# A helical minibinder against a Yae1 domain protein, one swap at a time

The starting design was an 83-residue minibinder that lay against a helical surface of its target, the essential protein Yae1 N-terminal domain-containing protein from Eubacterium ventriosum. Every structure and binding change described here was computed, and none was measured.

Target sequence: MSYNTEMDRQYKRGLAEGWRKGIAEGKAQGSGQVNKLIKALMSEKKYDELEKSAEDESYQKELMKKYKIME

Starting binder sequence: SRRLAIRADEIAEALQEILDAGDGVDIDLVKSLIDDARRIKAEAEAADSSDEIKEVKRQLSALAKALELVRENQRIQRALKNQ

Here is the predicted structure of the unmutated complex.
């Protein structure tokens, strides 16, 4: 069993989970929203908030609403 | 602090590699983060006081996390293309 086969299997597993409820499209759109959030938080020097948002998806969405990134 | 400046350079180099690849990345964001890394490097070189060093460390930590998030977004975009 090669390292490439295991990494590819993990990749496909993540994609399958994301597609279950159309979440894959939401995550692609969400990655653009995350990029906007990173830019906002770094420019305002909100370093603790950036690190927490990377670990807590609910908090991340809360910040996105605050910055009017999420409708 | 020269050590902190070297770390800022390492992150800038990683960001530049992502920019050069160009696949699955937000070009404007990555360029902005490279600019941040250069500014943080200059601040690290100038930092003398305990408070200045702590602030540079906080900025570097956030910059490193931003790099992680950019890489994760790139993986997501690439994975979607490979289906």
């Amino acid at each position: 069993m090669s390292y490439n086969t295991e990494m590819d299997r993990q990749y496909k597993r993540g994609l399958a989970e994301g597609w279950r409820k159309g979440i894959a499209e939401g995550k692609a759109q969400g990655s653009g929203q995350v990029n906007k959030l990173i830019k906002a938080l770094m420019s305002e020097k909100k370093y603790d908030e950036l690190e927490k948002s990377a670990e807590d998806e609910s908090y991340q969405k809360e910040l996105m609403k605050k910055y009017k990134i999420m409708e | 602090s020269r050590r902190l400046a070297i770390r800022a350079d390492e992150i800038a180099e990683a960001l530049q590699e992502i920019l050069d690849a160009g696949d699955g990345v937000d070009i404007d964001l990555v360029k902005s983060l490279i600019d941040d890394a250069r500014r943080i490097k200059a601040e690290a070189e100038a930092a003398d006081s305990s408070d200045e060093i702590k602030e540079v460390k906080r900025q570097l930590s956030a910059l490193a996390k931003a790099l992680e998030l950019v890489r994760e977004n790139q993986r997501i975009q690439r994975a979607l293309k490979n289906q």

The binder's third helix supplied most of the interface. Its Arg58, Gln59 and Ala62 gathered around target Tyr47, while its Ser61 hydrogen-bonded to target Glu51. Binder Lys65 stretched across target Leu50, Glu51 and Ala54 and formed a salt bridge with target Glu55. Farther along, binder Leu69 met target Ile38 and Ala54, and binder Asn73 hydrogen-bonded to target Asn35 and the backbone of target Ser31. Binder Gln77 also bonded to that serine, and binder Leu80 rested on target Ala24.

A shorter strip ran alongside. Asp26, in a binder loop, touched target Asn35. From the binder's second helix, Leu29 lay against target Asn35, Ile38 and Lys39, and Leu33 against target Met42.

Each variant carried one swap in the binder and was compared with the template, meaning the best design up to that point.

## Gln77→Ile

With Gln77→Ile, the variant ranked higher than the starting design. The glutamine on the third helix had hydrogen-bonded to target Ser31, and isoleucine settled against the same serine without that bond. An exposed hydrogen bond often earns little because water can satisfy both partners, so covering the spot with a nonpolar group may have been the better trade. This variant became the template.

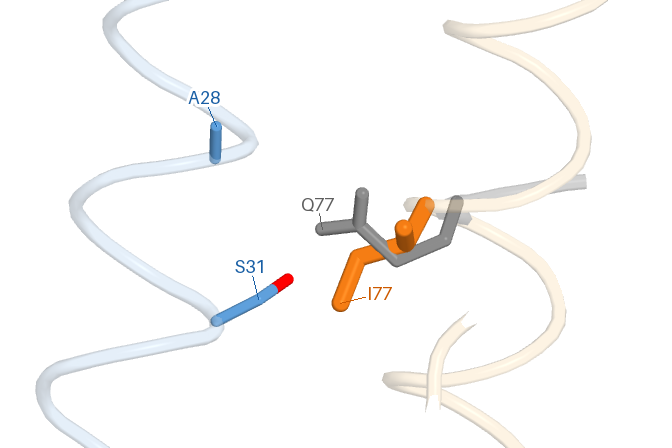
Gln77→Ile beside target Ala28 and Ser31, with the old side chain in gray, the new one in orange and the target's residues in blue. Only one of the repeated predictions is pictured each time, with dashes for its possible hydrogen bonds; the text goes by what most predictions agree on, which may be fewer bonds.

## Gln83→Ile

Gln83→Ile left the prediction essentially level. Neither side chain kept a lasting contact with the target from this position at the binder's C-terminus, which probably explains the indifference. A salt bridge present in the template, between binder Asp26 and target Lys39, disappeared without evident cost. The template kept Gln83.

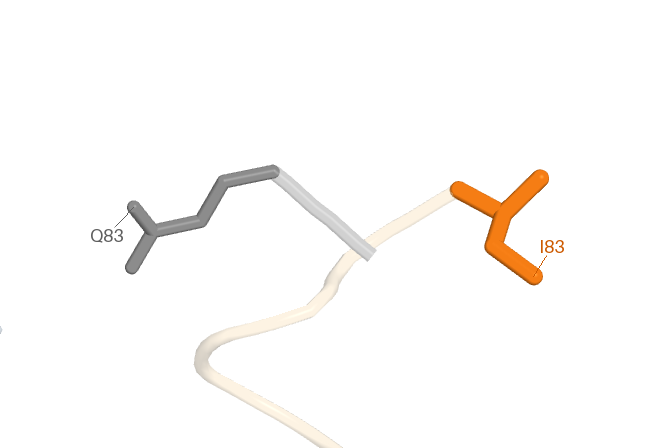
Gln83→Ile, with the old binder laid onto the new pose and no target residue near enough to draw.

## Ala66→Val

Ala66→Val produced a far poorer predicted binder. The alanine, on the third helix, only grazed target Ile38 and Leu50, and with valine the complex could not be modelled reliably. A light contact need not mean there is a cavity to fill. Valine's extra methyl groups may have wedged the helices apart, and the swap was dropped.

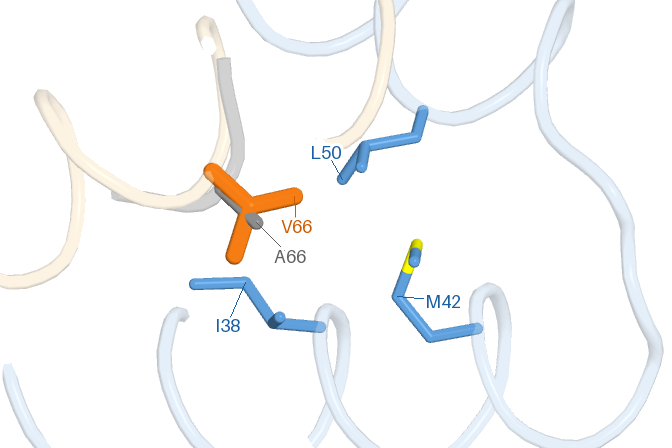
Ala66→Val near target Ile38, Met42 and Leu50, with the variant laid onto the template's pose.

## Leu69→Ile

The Leu69→Ile variant came out behind in the prediction. From the third helix, leucine had reached both Ile38 and Ala54 of the target, whereas isoleucine reached only Ile38. The two side chains are isomers, so shape was the likely issue: isoleucine branches at the beta carbon and holds more of its bulk near the backbone. Leucine stayed.

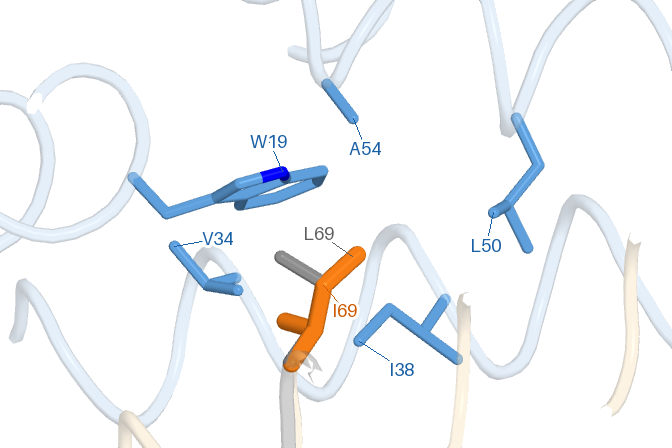
Leu69→Ile among target Trp19, Val34, Ile38, Leu50 and Ala54, with the old binder laid onto the new pose.

## Leu29→Tyr

Leu29→Tyr ranked far lower than the template and was discarded. Leucine had nestled against target Asn35, Ile38 and Lys39, but the tyrosine variant had no dependable placement on the target. A long, rigid ring may have needed more room than the binder's second helix had there.

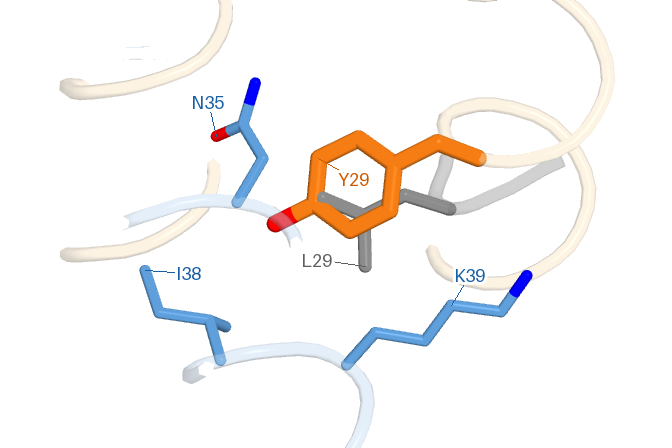
Leu29→Tyr with target Asn35, Ile38 and Lys39.

## Leu33→Ile

After Leu33→Ile, the design fell far behind in the prediction. This second-helix leucine had leaned on target Met42, a good nonpolar match, and the variant's bound arrangement was too uncertain to show what isoleucine did instead. Beta branching could have spoiled the fit to the methionine or strained the helix. The template retained Leu33.

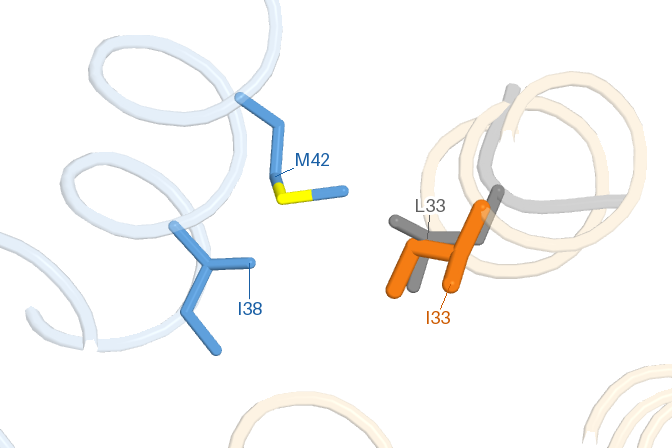
Leu33→Ile next to target Ile38 and Met42.

## Asp26→Gln

Asp26→Gln made a poorer predicted binder and was not kept. In the template, this loop aspartate lay against target Asn35 and paired with the positive charge of target Lys39. Neutral glutamine lost the salt bridge and merely brushed Asn35.

Elsewhere, binder Leu69 left target Ala54, binder Asn73 lost its bond to the backbone of target Ser31, and binder Ile77 parted from that serine. Such scattered losses suggest that the binder had shifted as a whole.

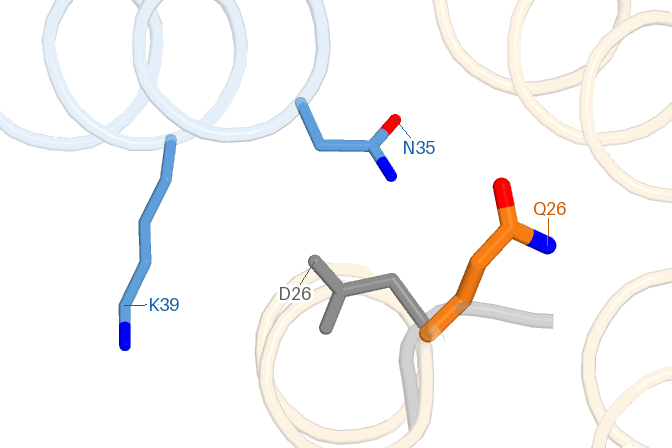
Asp26→Gln alongside target Asn35 and Lys39.

## Gln59→Asn

With Gln59→Asn the design ranked far lower. Glutamine had both lain against target Tyr47 and hydrogen-bonded to it, while the asparagine variant yielded no trustworthy complex. Asparagine carries the same amide on a stalk one carbon shorter, so it may have failed to reach the tyrosine from the third helix. Gln59 remained.

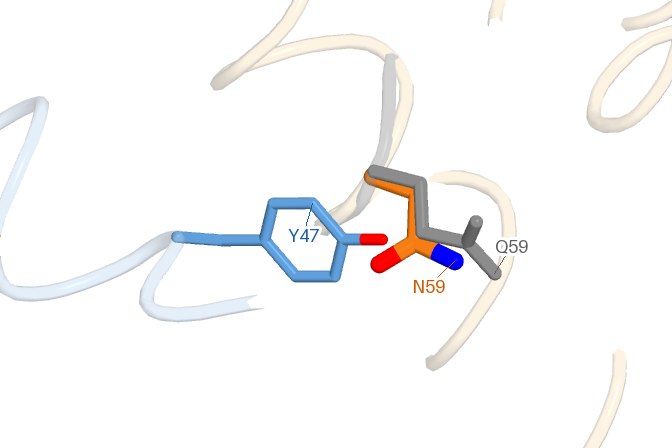
Gln59→Asn near target Tyr47, with the variant laid onto the template's pose.

## Leu29→Phe

Leu29→Phe came out far behind in the prediction and was set aside. Leucine's seat against target Asn35, Ile38 and Lys39 gave way to an unresolved binding arrangement. Phenylalanine lacks tyrosine's hydroxyl yet fared similarly, which pointed to the bulky ring as the likely shared problem.

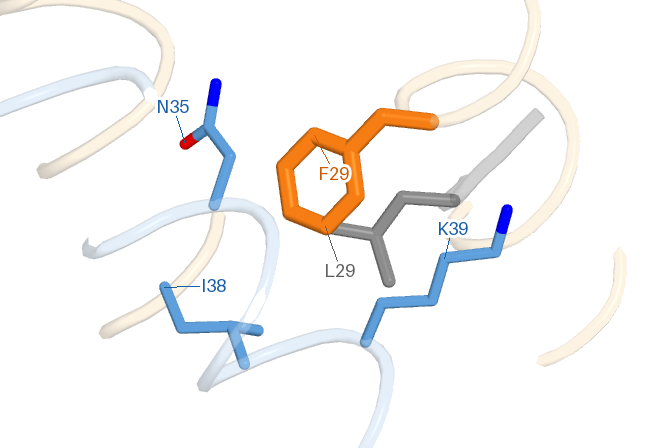
Leu29→Phe beside target Asn35, Ile38 and Lys39.

## Ser61→Gln

The variant carrying Ser61→Gln ranked lower. Serine's hydroxyl had hydrogen-bonded to target Glu51 from the third helix, but glutamine made only glancing contact with it. Glutamine can also donate hydrogen bonds, so its length probably carried the amide past a partner that serine met neatly. Serine was retained.

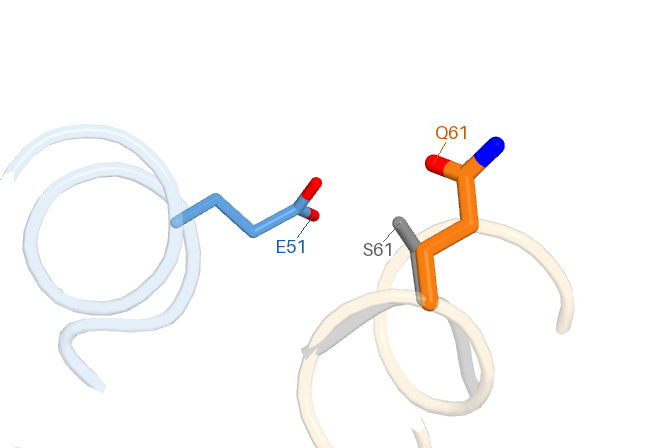
Ser61→Gln with target Glu51.

## Leu29→Gln

Leu29→Gln was a much poorer predicted binder, and the template was unchanged. No clear docking emerged to replace leucine's contacts with target Asn35, Ile38 and Lys39. Since glutamine has no ring, aromatic bulk could not be the only hazard here. The site seemed to prefer a side chain that was both compact and nonpolar.

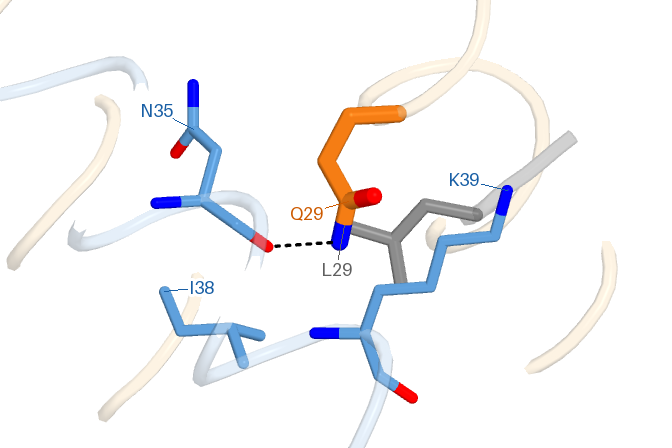
Leu29→Gln near target Asn35, Ile38 and Lys39.

## Ala62→Pro

Ala62→Pro put the design far behind in the prediction. Alanine's methyl group had sat against target Tyr47, and with proline the binder could not be placed with any assurance. Proline lacks the backbone NH needed for helical hydrogen bonding, so it probably distorted the third helix just where it met the tyrosine. Alanine stayed.

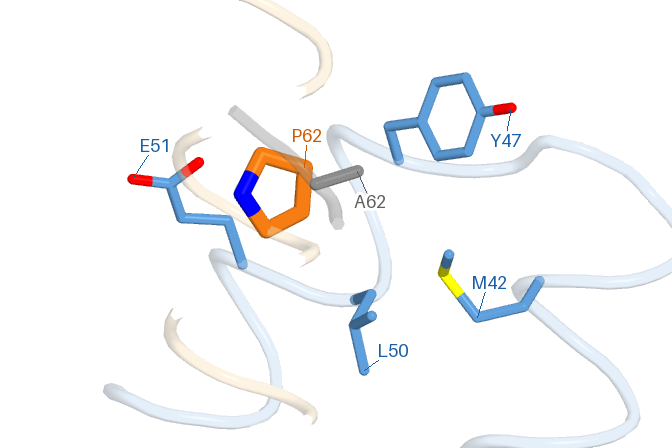
Ala62→Pro among target Met42, Tyr47, Leu50 and Glu51.

## Ile76→Met

Ile76→Met ranked lower and was not carried forward. Both side chains rested against target Lys27 from the third helix, so the contacts did not explain the difference. One possibility is that the more flexible methionine gave up more freedom to make the same contact.

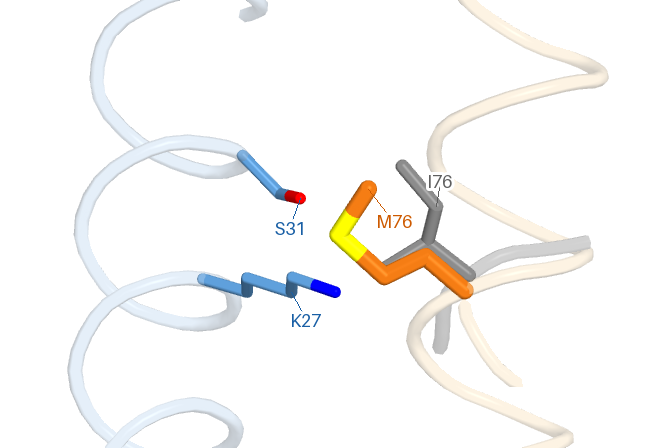
Ile76→Met next to target Lys27 and Ser31.

## Asn73→Gln

A poorer predicted binder resulted from Asn73→Gln. Glutamine preserved the hydrogen bond to target Asn35 and touched target Ile23, but gave up asparagine's hold on target Ser31, including the backbone bond. Binder Asp36 and Leu63 gained contact with target Met42, while binder Asp26 lost its salt bridge to target Lys39 and binder Ile77 came off target Ser31. The longer side chain apparently fitted only with some rearrangement of the interface, and the template kept Asn73.

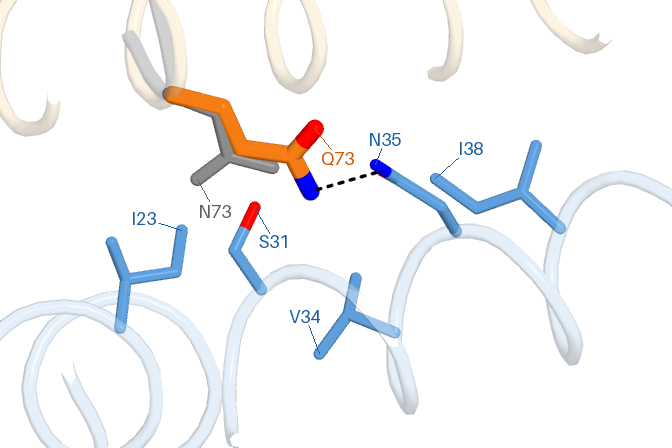
Asn73→Gln with target Ile23, Ser31, Val34, Asn35 and Ile38, the old binder laid onto the new pose.

## Leu29→Val

Leu29→Val came out far ahead in the prediction. Valine stayed against target Asn35 and Lys39 but no longer reached target Ile38, which binder Leu33 now covered. Along the same helix, binder Ser32 gained contact with target Lys39 and binder Asp36 with target Met42, although the salt bridge from binder Asp26 to target Lys39 was lost.

A smaller nonpolar residue may have let the whole second helix settle closer. That reading also fits the poor showing of the longer tyrosine, phenylalanine and glutamine. This variant, Leu29→Val/Gln77→Ile, became the template.

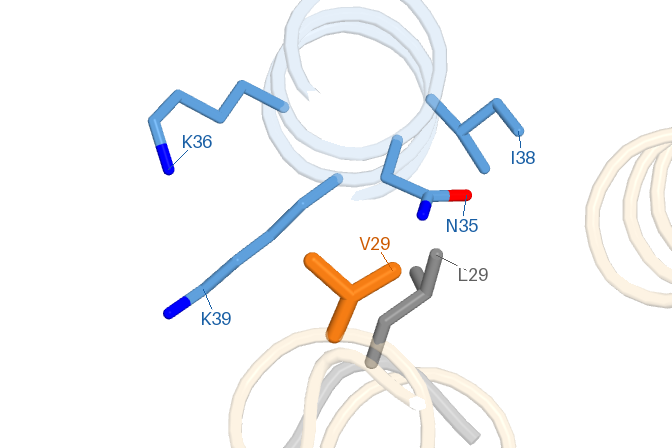
Leu29→Val beside target Asn35, Lys36, Ile38 and Lys39.

## Asn73→Ala

Against the new template, Asn73→Ala ranked far lower. Asparagine had fitted against target Ser31, Val34 and Asn35, bonding to the Ser31 backbone and to Asn35. Alanine kept only a contact with the serine, and a new touch between binder Leu69 and target Val34 did not compensate. The amide's hydrogen bonds probably helped hold the third helix in register. The swap was rejected.

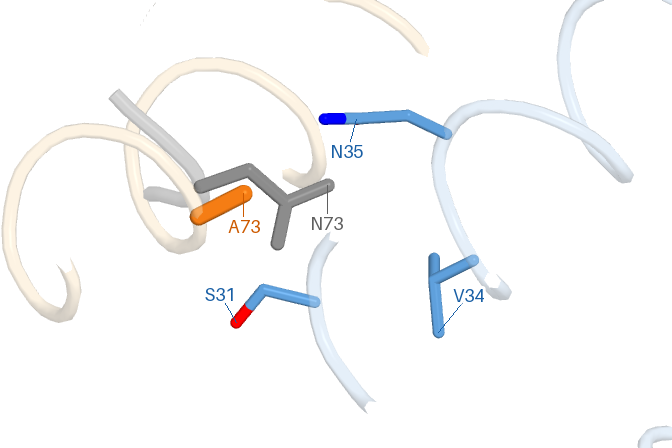
Asn73→Ala with target Ser31, Val34 and Asn35.

## Asp36→Phe

The Asp36→Phe variant was a far poorer predicted binder. Aspartate had lain against target Met42 from the second helix, and with phenylalanine the modelled complex became unreliable. Aromatic rings often pair well with methionine, but this one may have been too large for the space. The cause remained uncertain, and Asp36 stayed.

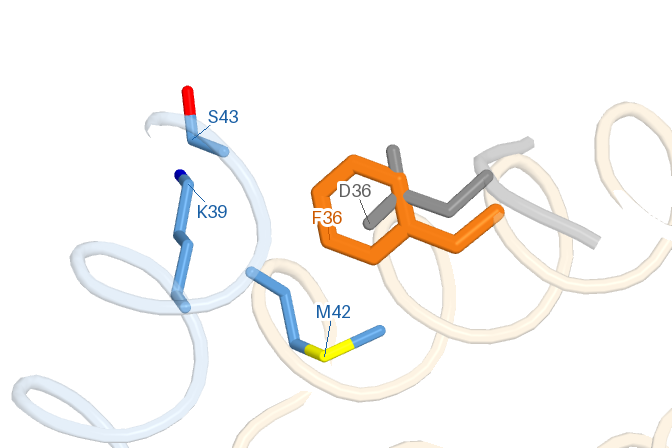
Asp36→Phe near target Lys39, Met42 and Ser43.

## Asn73→Thr

Asn73→Thr finished far behind in the prediction and was dropped. Asparagine's network with target Ser31, Val34 and Asn35 was replaced by no well-defined binding mode. Threonine is polar, but it is short, beta-branched and without an amide. Together with glutamine and alanine, it suggested that this site needed asparagine's particular reach and bonding pattern.

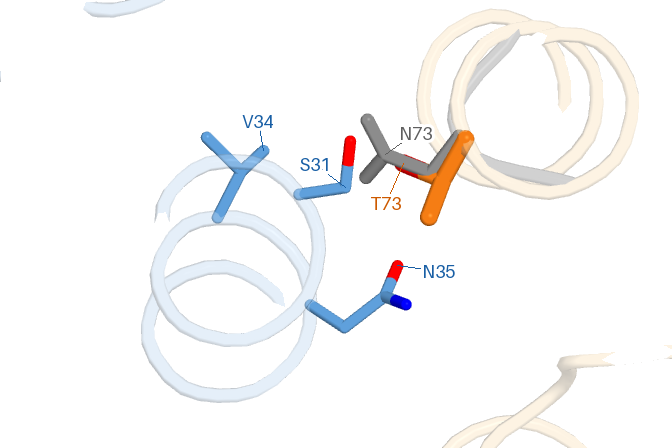
Asn73→Thr beside target Ser31, Val34 and Asn35, with the variant laid onto the template's pose.

## Leu80→Ala

Leu80→Ala gave a better predicted binder. Near the end of the third helix, leucine had covered target Ala24, Lys27 and Ala28, whereas alanine touched only Ala24. Its neighbors took up the slack: binder Ile76 reached target Ser31, binder Ile77 reached target Ala28, and binder Gln83 reached target Ala24. Farther away, binder Asp26 lost touch with target Asn35.

A small, helix-favoring residue plausibly let this end of the binder lie closer to the flat patch formed by the target's alanines. The swap was kept.

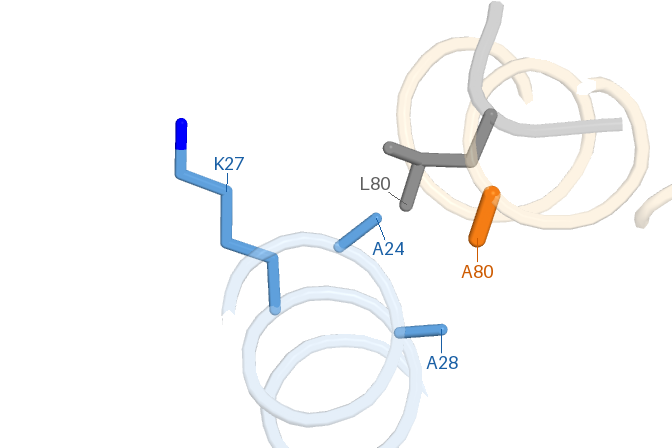
Leu80→Ala with target Ala24, Lys27 and Ala28.

## Leu29→Val/Gln77→Ile/Leu80→Ala

The best design overall combined Leu29→Val/Gln77→Ile/Leu80→Ala. It ranked far higher than the starting design, and its interface was predicted with confidence.

Final binder sequence: SRRLAIRADEIAEALQEILDAGDGVDIDVVKSLIDDARRIKAEAEAADSSDEIKEVKRQLSALAKALELVRENQRIIRAAKNQ

In this complex, binder Gln83 lay against target Arg20, Lys21 and Ala24, and binder Arg58 formed a salt bridge with target Asp48. Binder Lys65 still crossed target Leu50 and Ala54 but no longer paired with target Glu55. Binder Arg39 sat near target Lys45, a possible repulsion that no variant tested.

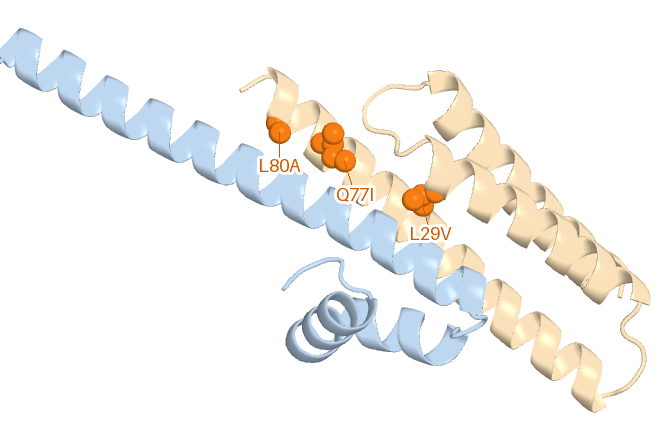
The whole final complex, with the target in pale blue, the binder in pale orange and the side chains that differ from the start as orange spheres.

## What this target wants from a binder

The predictions favored polar side chains of just the right length at the binder's anchor points: Asn73 for target Ser31 and Asn35, Gln59 for target Tyr47, and Ser61 for target Glu51. Across the nonpolar surface around target Ile38 and Met42, they favored leucine over isoleucine at binder positions 33 and 69. Isoleucine was preferred at binder positions 76 and 77, facing target Lys27, Ala28 and Ser31.

Where the helices seemed to approach closely, the predictions favored small binder residues: valine at 29 and alanine at 62, 66 and 80. They argued against aromatic rings at 29 or 36, glutamine at 26 or 29, valine at 66 and proline at 62. Trimming binder positions 29 and 80 cost those residues some contact but brought their neighbors onto the target, so each side chain is best judged by how it lets the rest of its helix sit.